Side-chain changes in a minibinder against a Nocardia DUF4367 domain-containing protein

Target, the Nocardia protein or possibly one domain of it: MTDIDEAEITTELVLATGEAAAVAYPDWTHAVSTRVQTSRGVSTTIVVAYRGEEGSVVSLFDHRDISHRVRRNSNKLFIAQGEEWAGMKCTVARSGKFRIEYSYDSDEAIRWTNQVFSGLTPEETVEILRPQEM

Starting binder, 92 residues: MVSFAREEEADGSDGSISTSYIDIDIYLPAADAPSPEDAARKVARILARFFRRRTGSGHVSVEYSIDPDGSLLVTLRTSDQAVFVRLPLLDD

A model of the two together, with the target as the first chain:
């Protein structure tokens, strides 16, 4: 994987994350997408949208093109980086600024995904993923 | 997925069930899911395993169905919870 390929993957992930947030809040201010490796070969993704202090875990069930772009590009990053991290968190501001953070701790990373795996309520997930500084 | 009242005796039941509806996205490699039925079964098993672990329940029932549009519905139940999970099954 070349550096140019990773930049393109990152750009597509950032764009898809913002498009997903717009499903919940057309006037979103921040968005967070995550990918969590739950077992060998098995992963999950979610997106949380924020509008100021409000936050919502986005349902992309009816937006499969957007969910596919988030899943595909986050998986490409995982592969390009050696399949080593347990979780990835991509934070996007409406301005276009973004930050990607990784966790190599499965117990931490599992808290970044949906309620079935994390055991957290949507409200708890919103708070755990809420961007601190952007 | 309909239960008949005739099967359930009222004795000992408080009748209170916590219900949740969750849309998720999960990925399996194609090699691990050569058919929609295999994928559905594996996803249902994975979800049931995590649900059982977190609830601490010794008894978790799982049911699943594949809709004609290719989406998967998984129902996870304990004595006091029902969780309805839906997801696209074979999205590339």
């Amino acid at each position: 994987m070349t550096d140019i390929d990773e930049a393109e993957i990152t750009t597509e992930l950032v764009l898809a994350t913002g498009e997903a947030a717009a499903v919940a809040y057309p006037d979103w201010t921040h968005a967070v997408s995550t990918r969590v490796q739950t077992s060998r070969g098995v992963s999950t993704t979610i997106v949380v949208a924020y509008r100021g202090e409000e936050g919502s875990v986005v349902s992309l069930f009816d937006h499969r093109d957007i969910s596919h772009r988030v899943r595909r590009n986050s998986n490409k990053l995982f592969i390009a980086q050696g399949e080593e991290w347990a979780g990835m968190k991509c934070t996007v501001a409406r301005s276009g600024k973004f930050r990607i953070e990784y966790s190599y701790d499965s117990d931490e990373a599992i808290r970044w995904t949906n309620q079935v795996f994390s055991g957290l309520t949507p409200e708890e997930t919103v708070e755990i993923l809420r961007p601190q500084e952007m | 997925m309909v239960s008949f009242a005739r099967e359930e005796e009222a004795d000992g039941s408080d009748g209170s069930i916590s219900t949740s509806y969750i849309d998720i996205d999960i990925y399996l490699p194609a090699a691990d899911a050569p058919s929609p039925e295999d994928a559905a079964r594996k996803v249902a098993r994975i979800l049931a395993r995590f649900f059982r672990r977190r609830t601490g329940s010794g008894h978790v029932s799982v049911e699943y169905s594949i809709d004609p549009d290719g989406s998967l519905l998984v129902t996870l139940r304990t004595s006091d919870q029902a969780v309805f999970v839906r997801l696209p099954l074979l999205d590339d």

The target site comprised a strand (Val42 to Thr45), a loop (Ser59 to Phe61), a helix bearing Arg64, Ser67, His68 and Arg71, and a patch around Val116 and Phe117. The binder's second strand ran alongside the target strand, its first helix covered the patch, and its fifth strand reached target Phe61. All structures and binding outcomes here came from computation, with no experimental measurement. Each mutant was built from and compared with the incumbent, the best design so far, initially the starting binder.

R86Y replaced a fifth-strand arginine that lay against target Phe61. Predicted affinity fell sharply, and the mutant could not be placed reliably on the target. A rigid ring may fit beside Phe61 less readily than arginine's flexible chain.

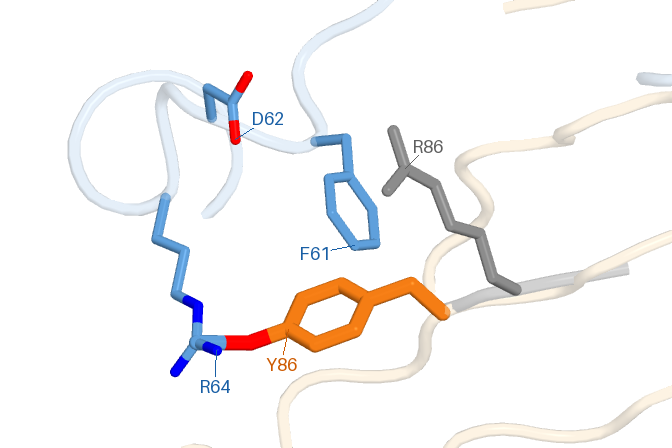
R86Y near target Phe61, Asp62 and Arg64, with the old side chain gray, the new one orange and target residues blue. These views use one predicted model apiece and draw its polar contacts as dashes; the text follows the consensus of the predictions, so the two can differ.

P88D changed a proline in the same strand that rested on target Phe61 and Arg64. The mutant underperformed badly in silico, with no dependable binding mode. Proline's nonpolar ring and backbone restraint probably mattered more than any attraction between aspartate and Arg64.

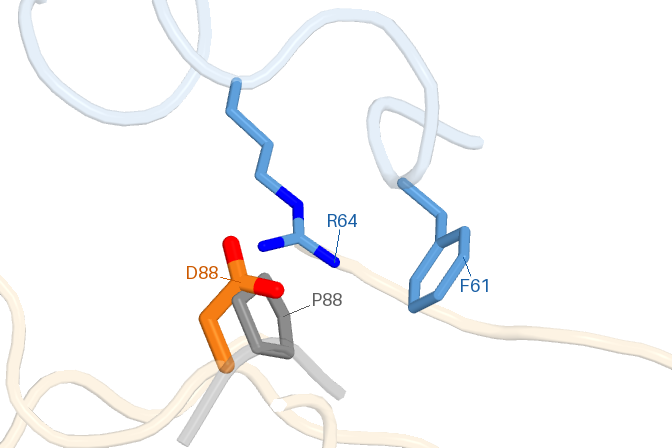
P88D overlaid on the earlier pose, with target Phe61 and Arg64.

F51M altered a first-helix phenylalanine that only grazed target Val116. Predicted affinity decreased steeply, and the binder's placement became uncertain. So slight a contact does not explain this; the ring may have supported the binder's own core.

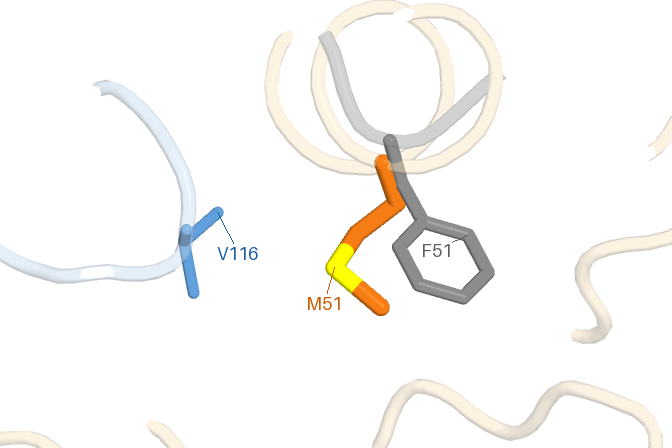
F51M beside target Val116.

D25H replaced a second-strand aspartate that hydrogen-bonded to target Thr45 and formed a salt bridge with target Arg71. The mutant underperformed by a wide margin in silico and yielded no trustworthy complex. Largely neutral histidine presumably could not replace a negative charge beside that arginine.

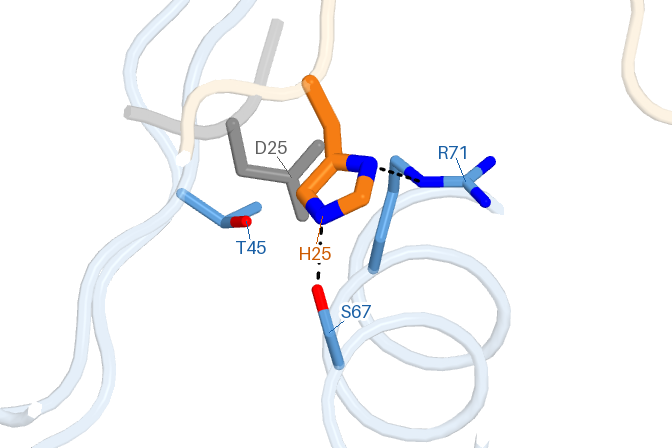
D25H with target Thr45, Ser67 and Arg71.

Y27D/I46V/F50K changed the second strand and first helix. Tyr27 had paired its backbone with target Ser43 and leaned on target Arg71; Ile46 had touched target Val42 and Phe117, and Phe50 that same Phe117. Predicted affinity rose, making this the incumbent. Asp27 kept the pairing and formed a salt bridge with Arg71, Lys50 still met Phe117, and Val46 only skimmed it. Binder Asp25 traded its hydrogen bond to target Thr45 for links to target Arg64 and Ser67. Better charge matching was a plausible cause, though no change was isolated.

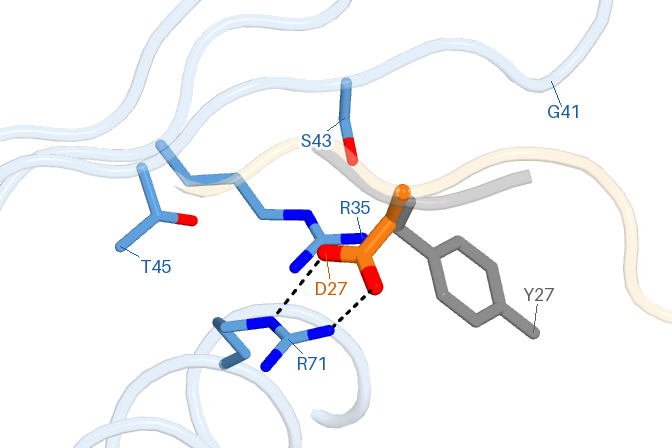
Y27D with target Arg35, Ser43, Thr45 and Arg71.

K50A trimmed the new lysine, which lay against target Phe117. This mutant outperformed the incumbent in silico and replaced it. Ala50 retained the contact and binder Val46 settled onto Phe117, although binder Phe51 left target Val116. A methyl group probably suited this nonpolar patch better than a long, charged chain.

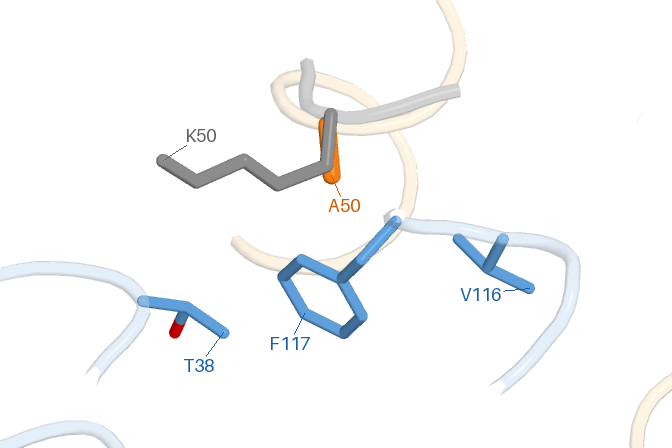
K50A with target Thr38, Val116 and Phe117.

D27E lengthened the acid bridging to target Arg71, at a position whose backbone paired with target Ser43. Predicted affinity decreased. Glu27 kept the pairing and touched Arg71 without a salt bridge, while binder Asp25 lost target Arg64 and Ser67. The extra methylene apparently misplaced the carboxylate and disturbed the neighboring network.

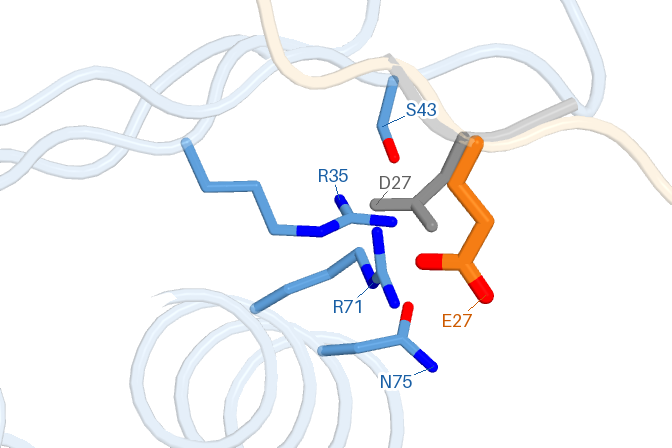
D27E with target Arg35, Ser43 and Arg71.

L47Y/R54T/D91Q changed two first-helix residues and the binder's tail. Leu47 had covered target Val116 and Phe117, Arg54 had reached target Ile110 and Phe117 through Gly119, and Asp91 had formed salt bridges with target Arg64 and Arg71. The mutant underperformed severely in silico. The pose shifted, Gln91 had no lasting partner, and binder Asp23 lost target Ser59. Tyr47 hydrogen-bonded to target Asn114 and Thr54 to the Val116 backbone, but these apparently did not offset the losses.

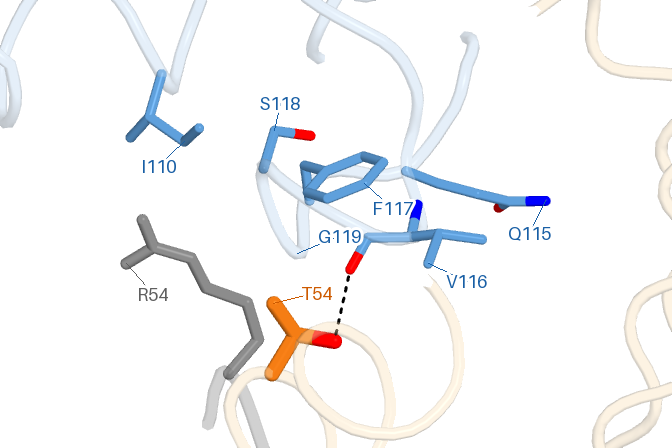
R54T with target Ile110 and Gln115 through Gly119.

D25T/D27E/V83P altered both strand aspartates, which paired with the target backbone and shared target Arg71, and a fifth-strand valine that brushed target Gln115 and Val116. Predicted affinity fell a long way, leaving no credible pose. D27E had already been unfavorable alone; Thr25 also removed a charge, and proline could have disrupted its strand.

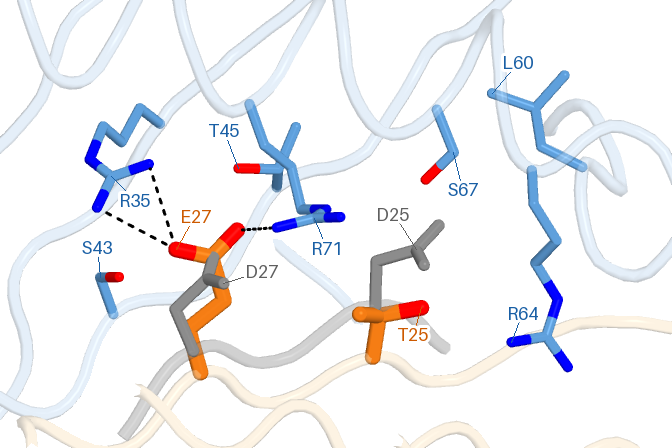
D25T and D27E with target Ser43, Thr45, Arg64, Ser67 and Arg71.

S13L/I26L/E63R changed a loop serine and a third-strand glutamate, neither in sustained contact with the target, plus an isoleucine touching target Val42, Thr44 and Phe117. Predicted affinity was essentially unchanged, and the incumbent stayed. Leu13 and Arg63 remained off the interface. Leu26 lost Thr44 but kept Val42 and Phe117, suggesting that a similar hydrophobic side chain could serve there.

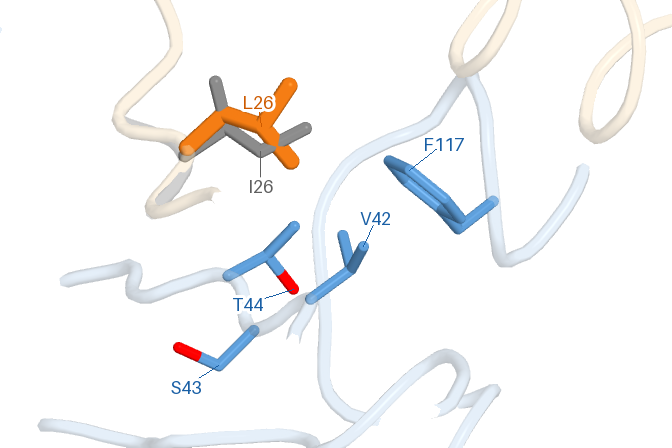
I26L with target Val42, Thr44 and Phe117.

L76V/L87V/D91R shortened a fourth-strand leucine resting on target Val116 and a fifth-strand leucine grazing target Phe61, and reversed the tail charge that had engaged target Arg64 and Arg71. Predicted affinity decreased greatly. The binder moved, and none of the new side chains held a contact. Shorter reach and repulsion from the arginines may both have contributed.

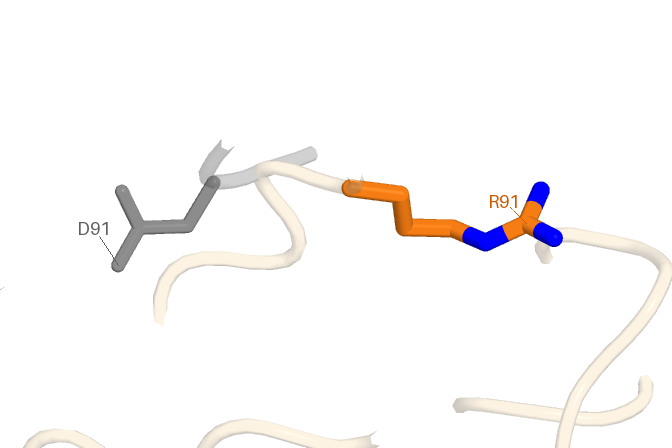
D91R, with the old binder overlaid on the new pose and no target residue near enough to draw.

D23E/D25S/I26Q rewrote much of the second strand. Asp23 had hydrogen-bonded to target Ser59 and touched target Phe61, Asp25 had engaged target Arg64, Ser67 and Arg71, and Ile26 had met target Val42, Thr44 and Phe117. The mutant fell far short of the incumbent in silico, and its pose was unresolved. Losing an acid while making a hydrophobic contact polar was a likely cause, with Glu23's share unknown.

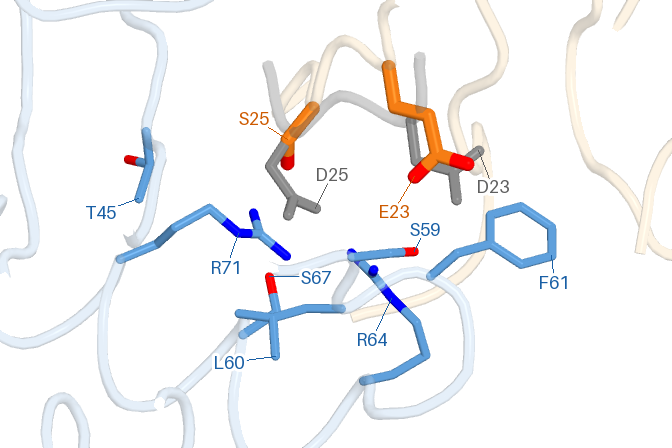
D23E and D25S overlaid on the earlier pose, with target Ser59, Phe61, Arg64, Ser67 and Arg71.

D23N/L28N/L76I replaced the aspartate at target Ser59 and Phe61, a loop leucine on target Val42, and the leucine on target Val116. Predicted affinity fell heavily, and no convincing complex emerged. Polar Asn28 seemed a poor partner for Val42, but the lost charge or the altered branching could also have been responsible.

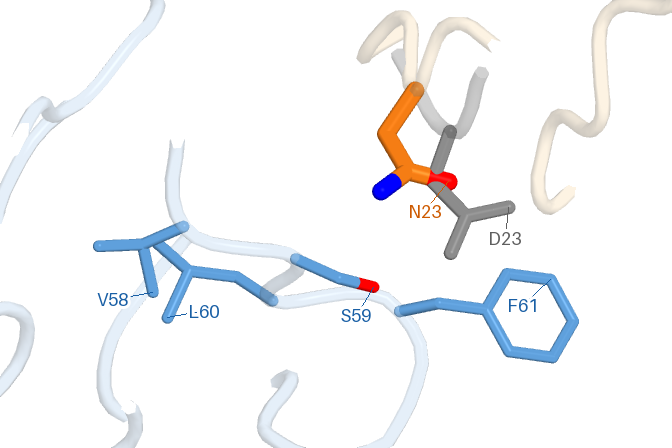
D23N overlaid on the earlier pose, with target Val58 through Phe61.

D25E/L28I/R54I changed the aspartate linking target Thr45, Arg64, Ser67 and Arg71, the leucine on target Val42, and the arginine hydrogen-bonded to the backbone of target Phe117. Predicted affinity increased, and the mutant became the incumbent. Glu25 preserved the polar network and also lay against Thr45, Ile28 kept Val42, and Ile54 met target Val116 and Gly119. Binder Arg53 took over the bond to Phe117, and binder Ile22 regained target Gln115. Added packing without loss of the salt bridges may explain the gain, which belonged to the changes jointly.

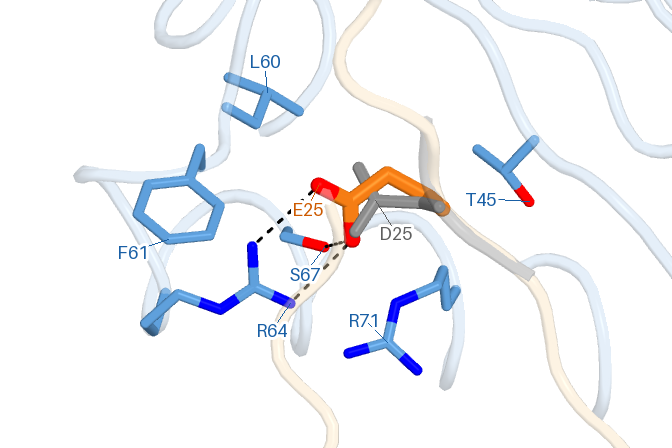
D25E with target Thr45, Arg64, Ser67 and Arg71.

E25Y/L87F/D91E replaced the glutamate bridging target Arg64 and Arg71, the leucine skimming target Phe61, and the tail aspartate, now bonded to target Arg64 and His68. The mutant underperformed in silico. Tyr25 kept the backbone pairing with target Thr45 and hydrogen-bonded to the backbone of target Leu60 and Phe61. Phe87 still made only glancing contact, and Glu91 merely rested on His68. The missing salt bridges at positions 25 and 91 probably outweighed the new bonds.

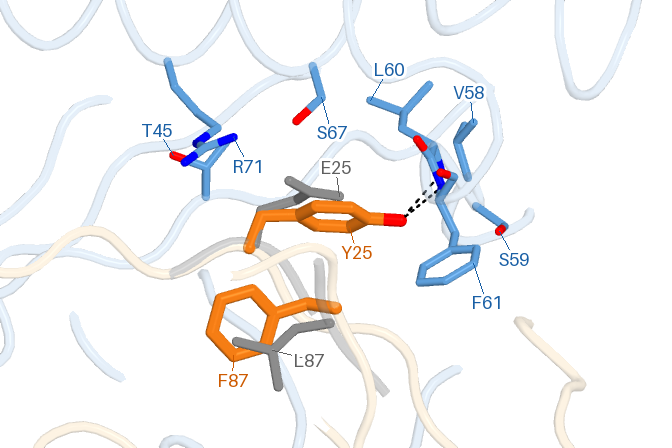
E25Y and L87F with target Thr45, Leu60, Phe61, Ser67 and Arg71.

I28W/V85L/P88W enlarged the isoleucine on target Val42, a fifth-strand valine just reaching target Val116, and the proline on target Phe61 and Arg64. A large fall in predicted affinity followed. In a displaced pose, Trp28 found no stable partner, Leu85 brushed Phe61, Trp88 lay on target Arg71, and binder Asp23 left target Ser59. The added bulk probably did not fit the original arrangement.

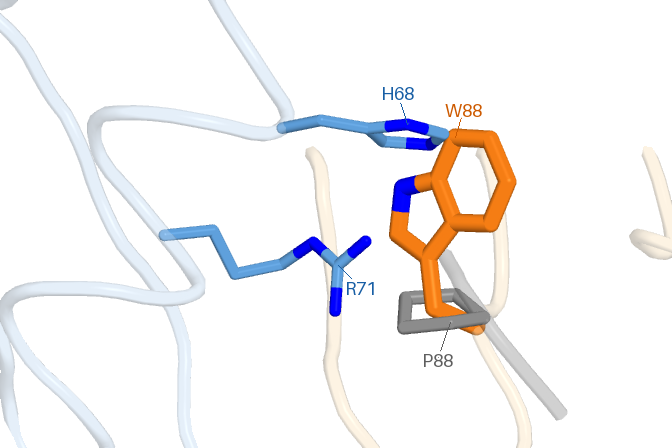
P88W with target His68 and Arg71, the old binder overlaid on the new pose.

S20D/K42E/P88R changed a second-strand serine hydrogen-bonded to target Gln115, a first-helix lysine at the fringe of target Val42, and the proline on target Phe61 and Arg64. Predicted affinity decreased drastically. Asp20 and Glu42 made no persistent contacts. Arg88 hydrogen-bonded to the Phe61 backbone but brought positive charge close to Arg64, which lost its salt bridge to binder Glu25. Repulsion may have compounded the loss of the proline.

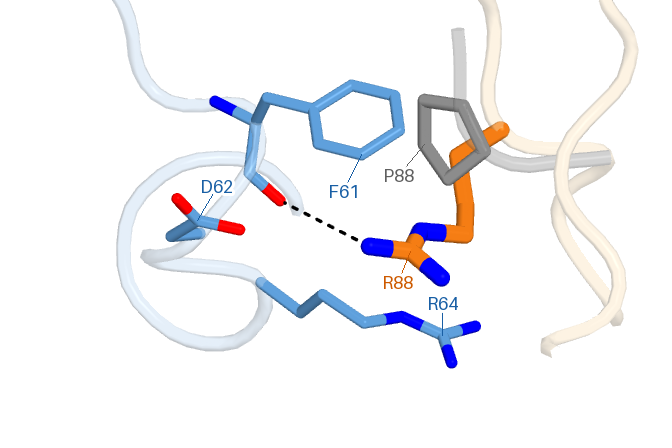
P88R with target Phe61, Asp62 and Arg64.

E25K/L47K/L76A replaced the acid between target Arg64 and Arg71, the leucine on target Val116 and Phe117, and the other leucine on Val116. The mutant greatly underperformed in silico and lacked a well-defined pose. Each change offered a possible cause: lysine facing arginines, charge on a hydrophobic patch, and lost packing.

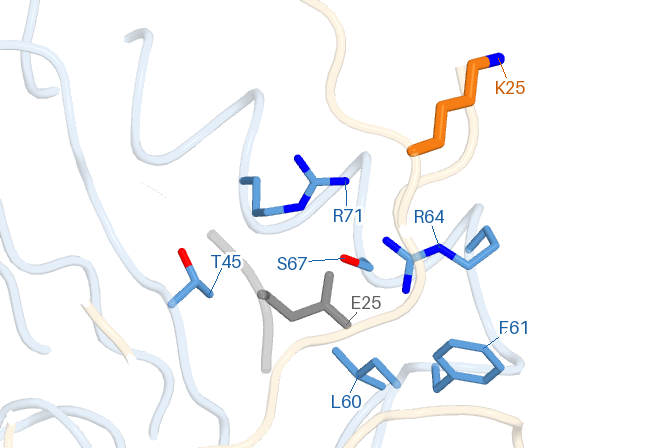
E25K overlaid on the earlier pose, with target Thr45, Arg64, Ser67 and Arg71.

R86P put proline in place of the fifth-strand arginine lying on target Phe61. Predicted affinity fell steeply, with the binding mode left in doubt. Like tyrosine, proline lacked arginine's flexible reach and charge, and it may also have broken the strand's hydrogen bonding.

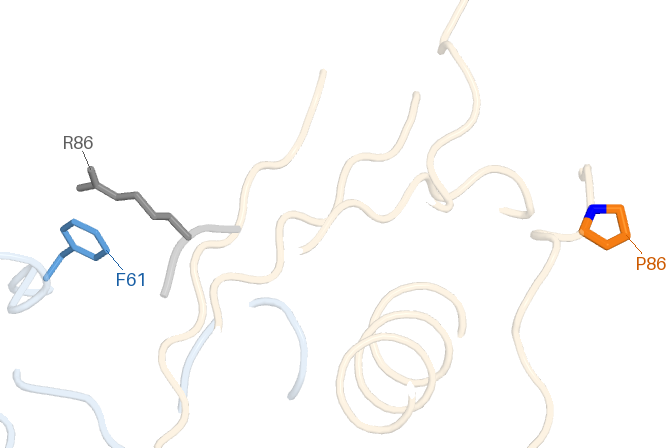
R86P overlaid on the earlier pose, with target Phe61.

The best design carried D25E/Y27D/L28I/I46V/F50A/R54I relative to the start. Its predicted affinity was far higher, and its interface was modelled with confidence.

Final binder: MVSFAREEEADGSDGSISTSYIDIEIDIPAADAPSPEDAARKVARVLARAFRRITGSGHVSVEYSIDPDGSLLVTLRTSDQAVFVRLPLLDD

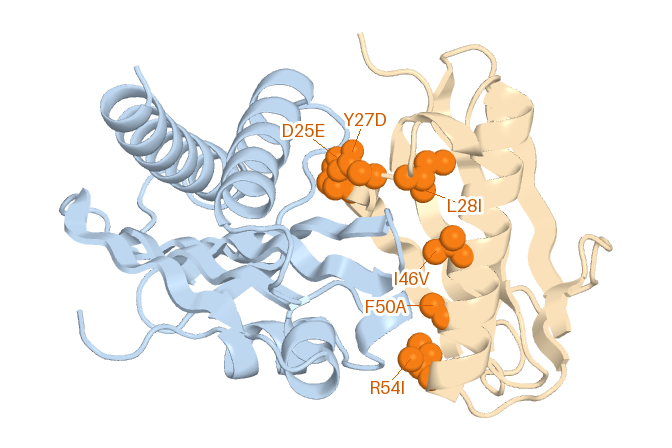
The final complex, with the target pale blue, the binder pale orange and side chains differing from the start as orange spheres.

The predictions favored a binder strand paired with target Ser43 and Thr45 and presenting acids to target Arg64 and Arg71: glutamate or aspartate at binder position 25, and aspartate rather than glutamate at 27. The best design also kept Asp91 near that helix and Asp23 at target Ser59, although neither was varied alone. Target Val42, Val116 and Phe117 were best served by aliphatic side chains at binder positions 26, 28, 46, 47, 54 and 76, mostly judged from combined changes, and by alanine over lysine at 50. The predictions also favored keeping binder Arg86 and Pro88 against target Phe61, and binder Phe51 despite its marginal contact. They argued against removing the acid at 25, placing positive charge at 25, 88 or 91, making the hydrophobic contacts at 26, 28 and 47 polar, and introducing tryptophan at 28 and 88 or new prolines in the fifth strand.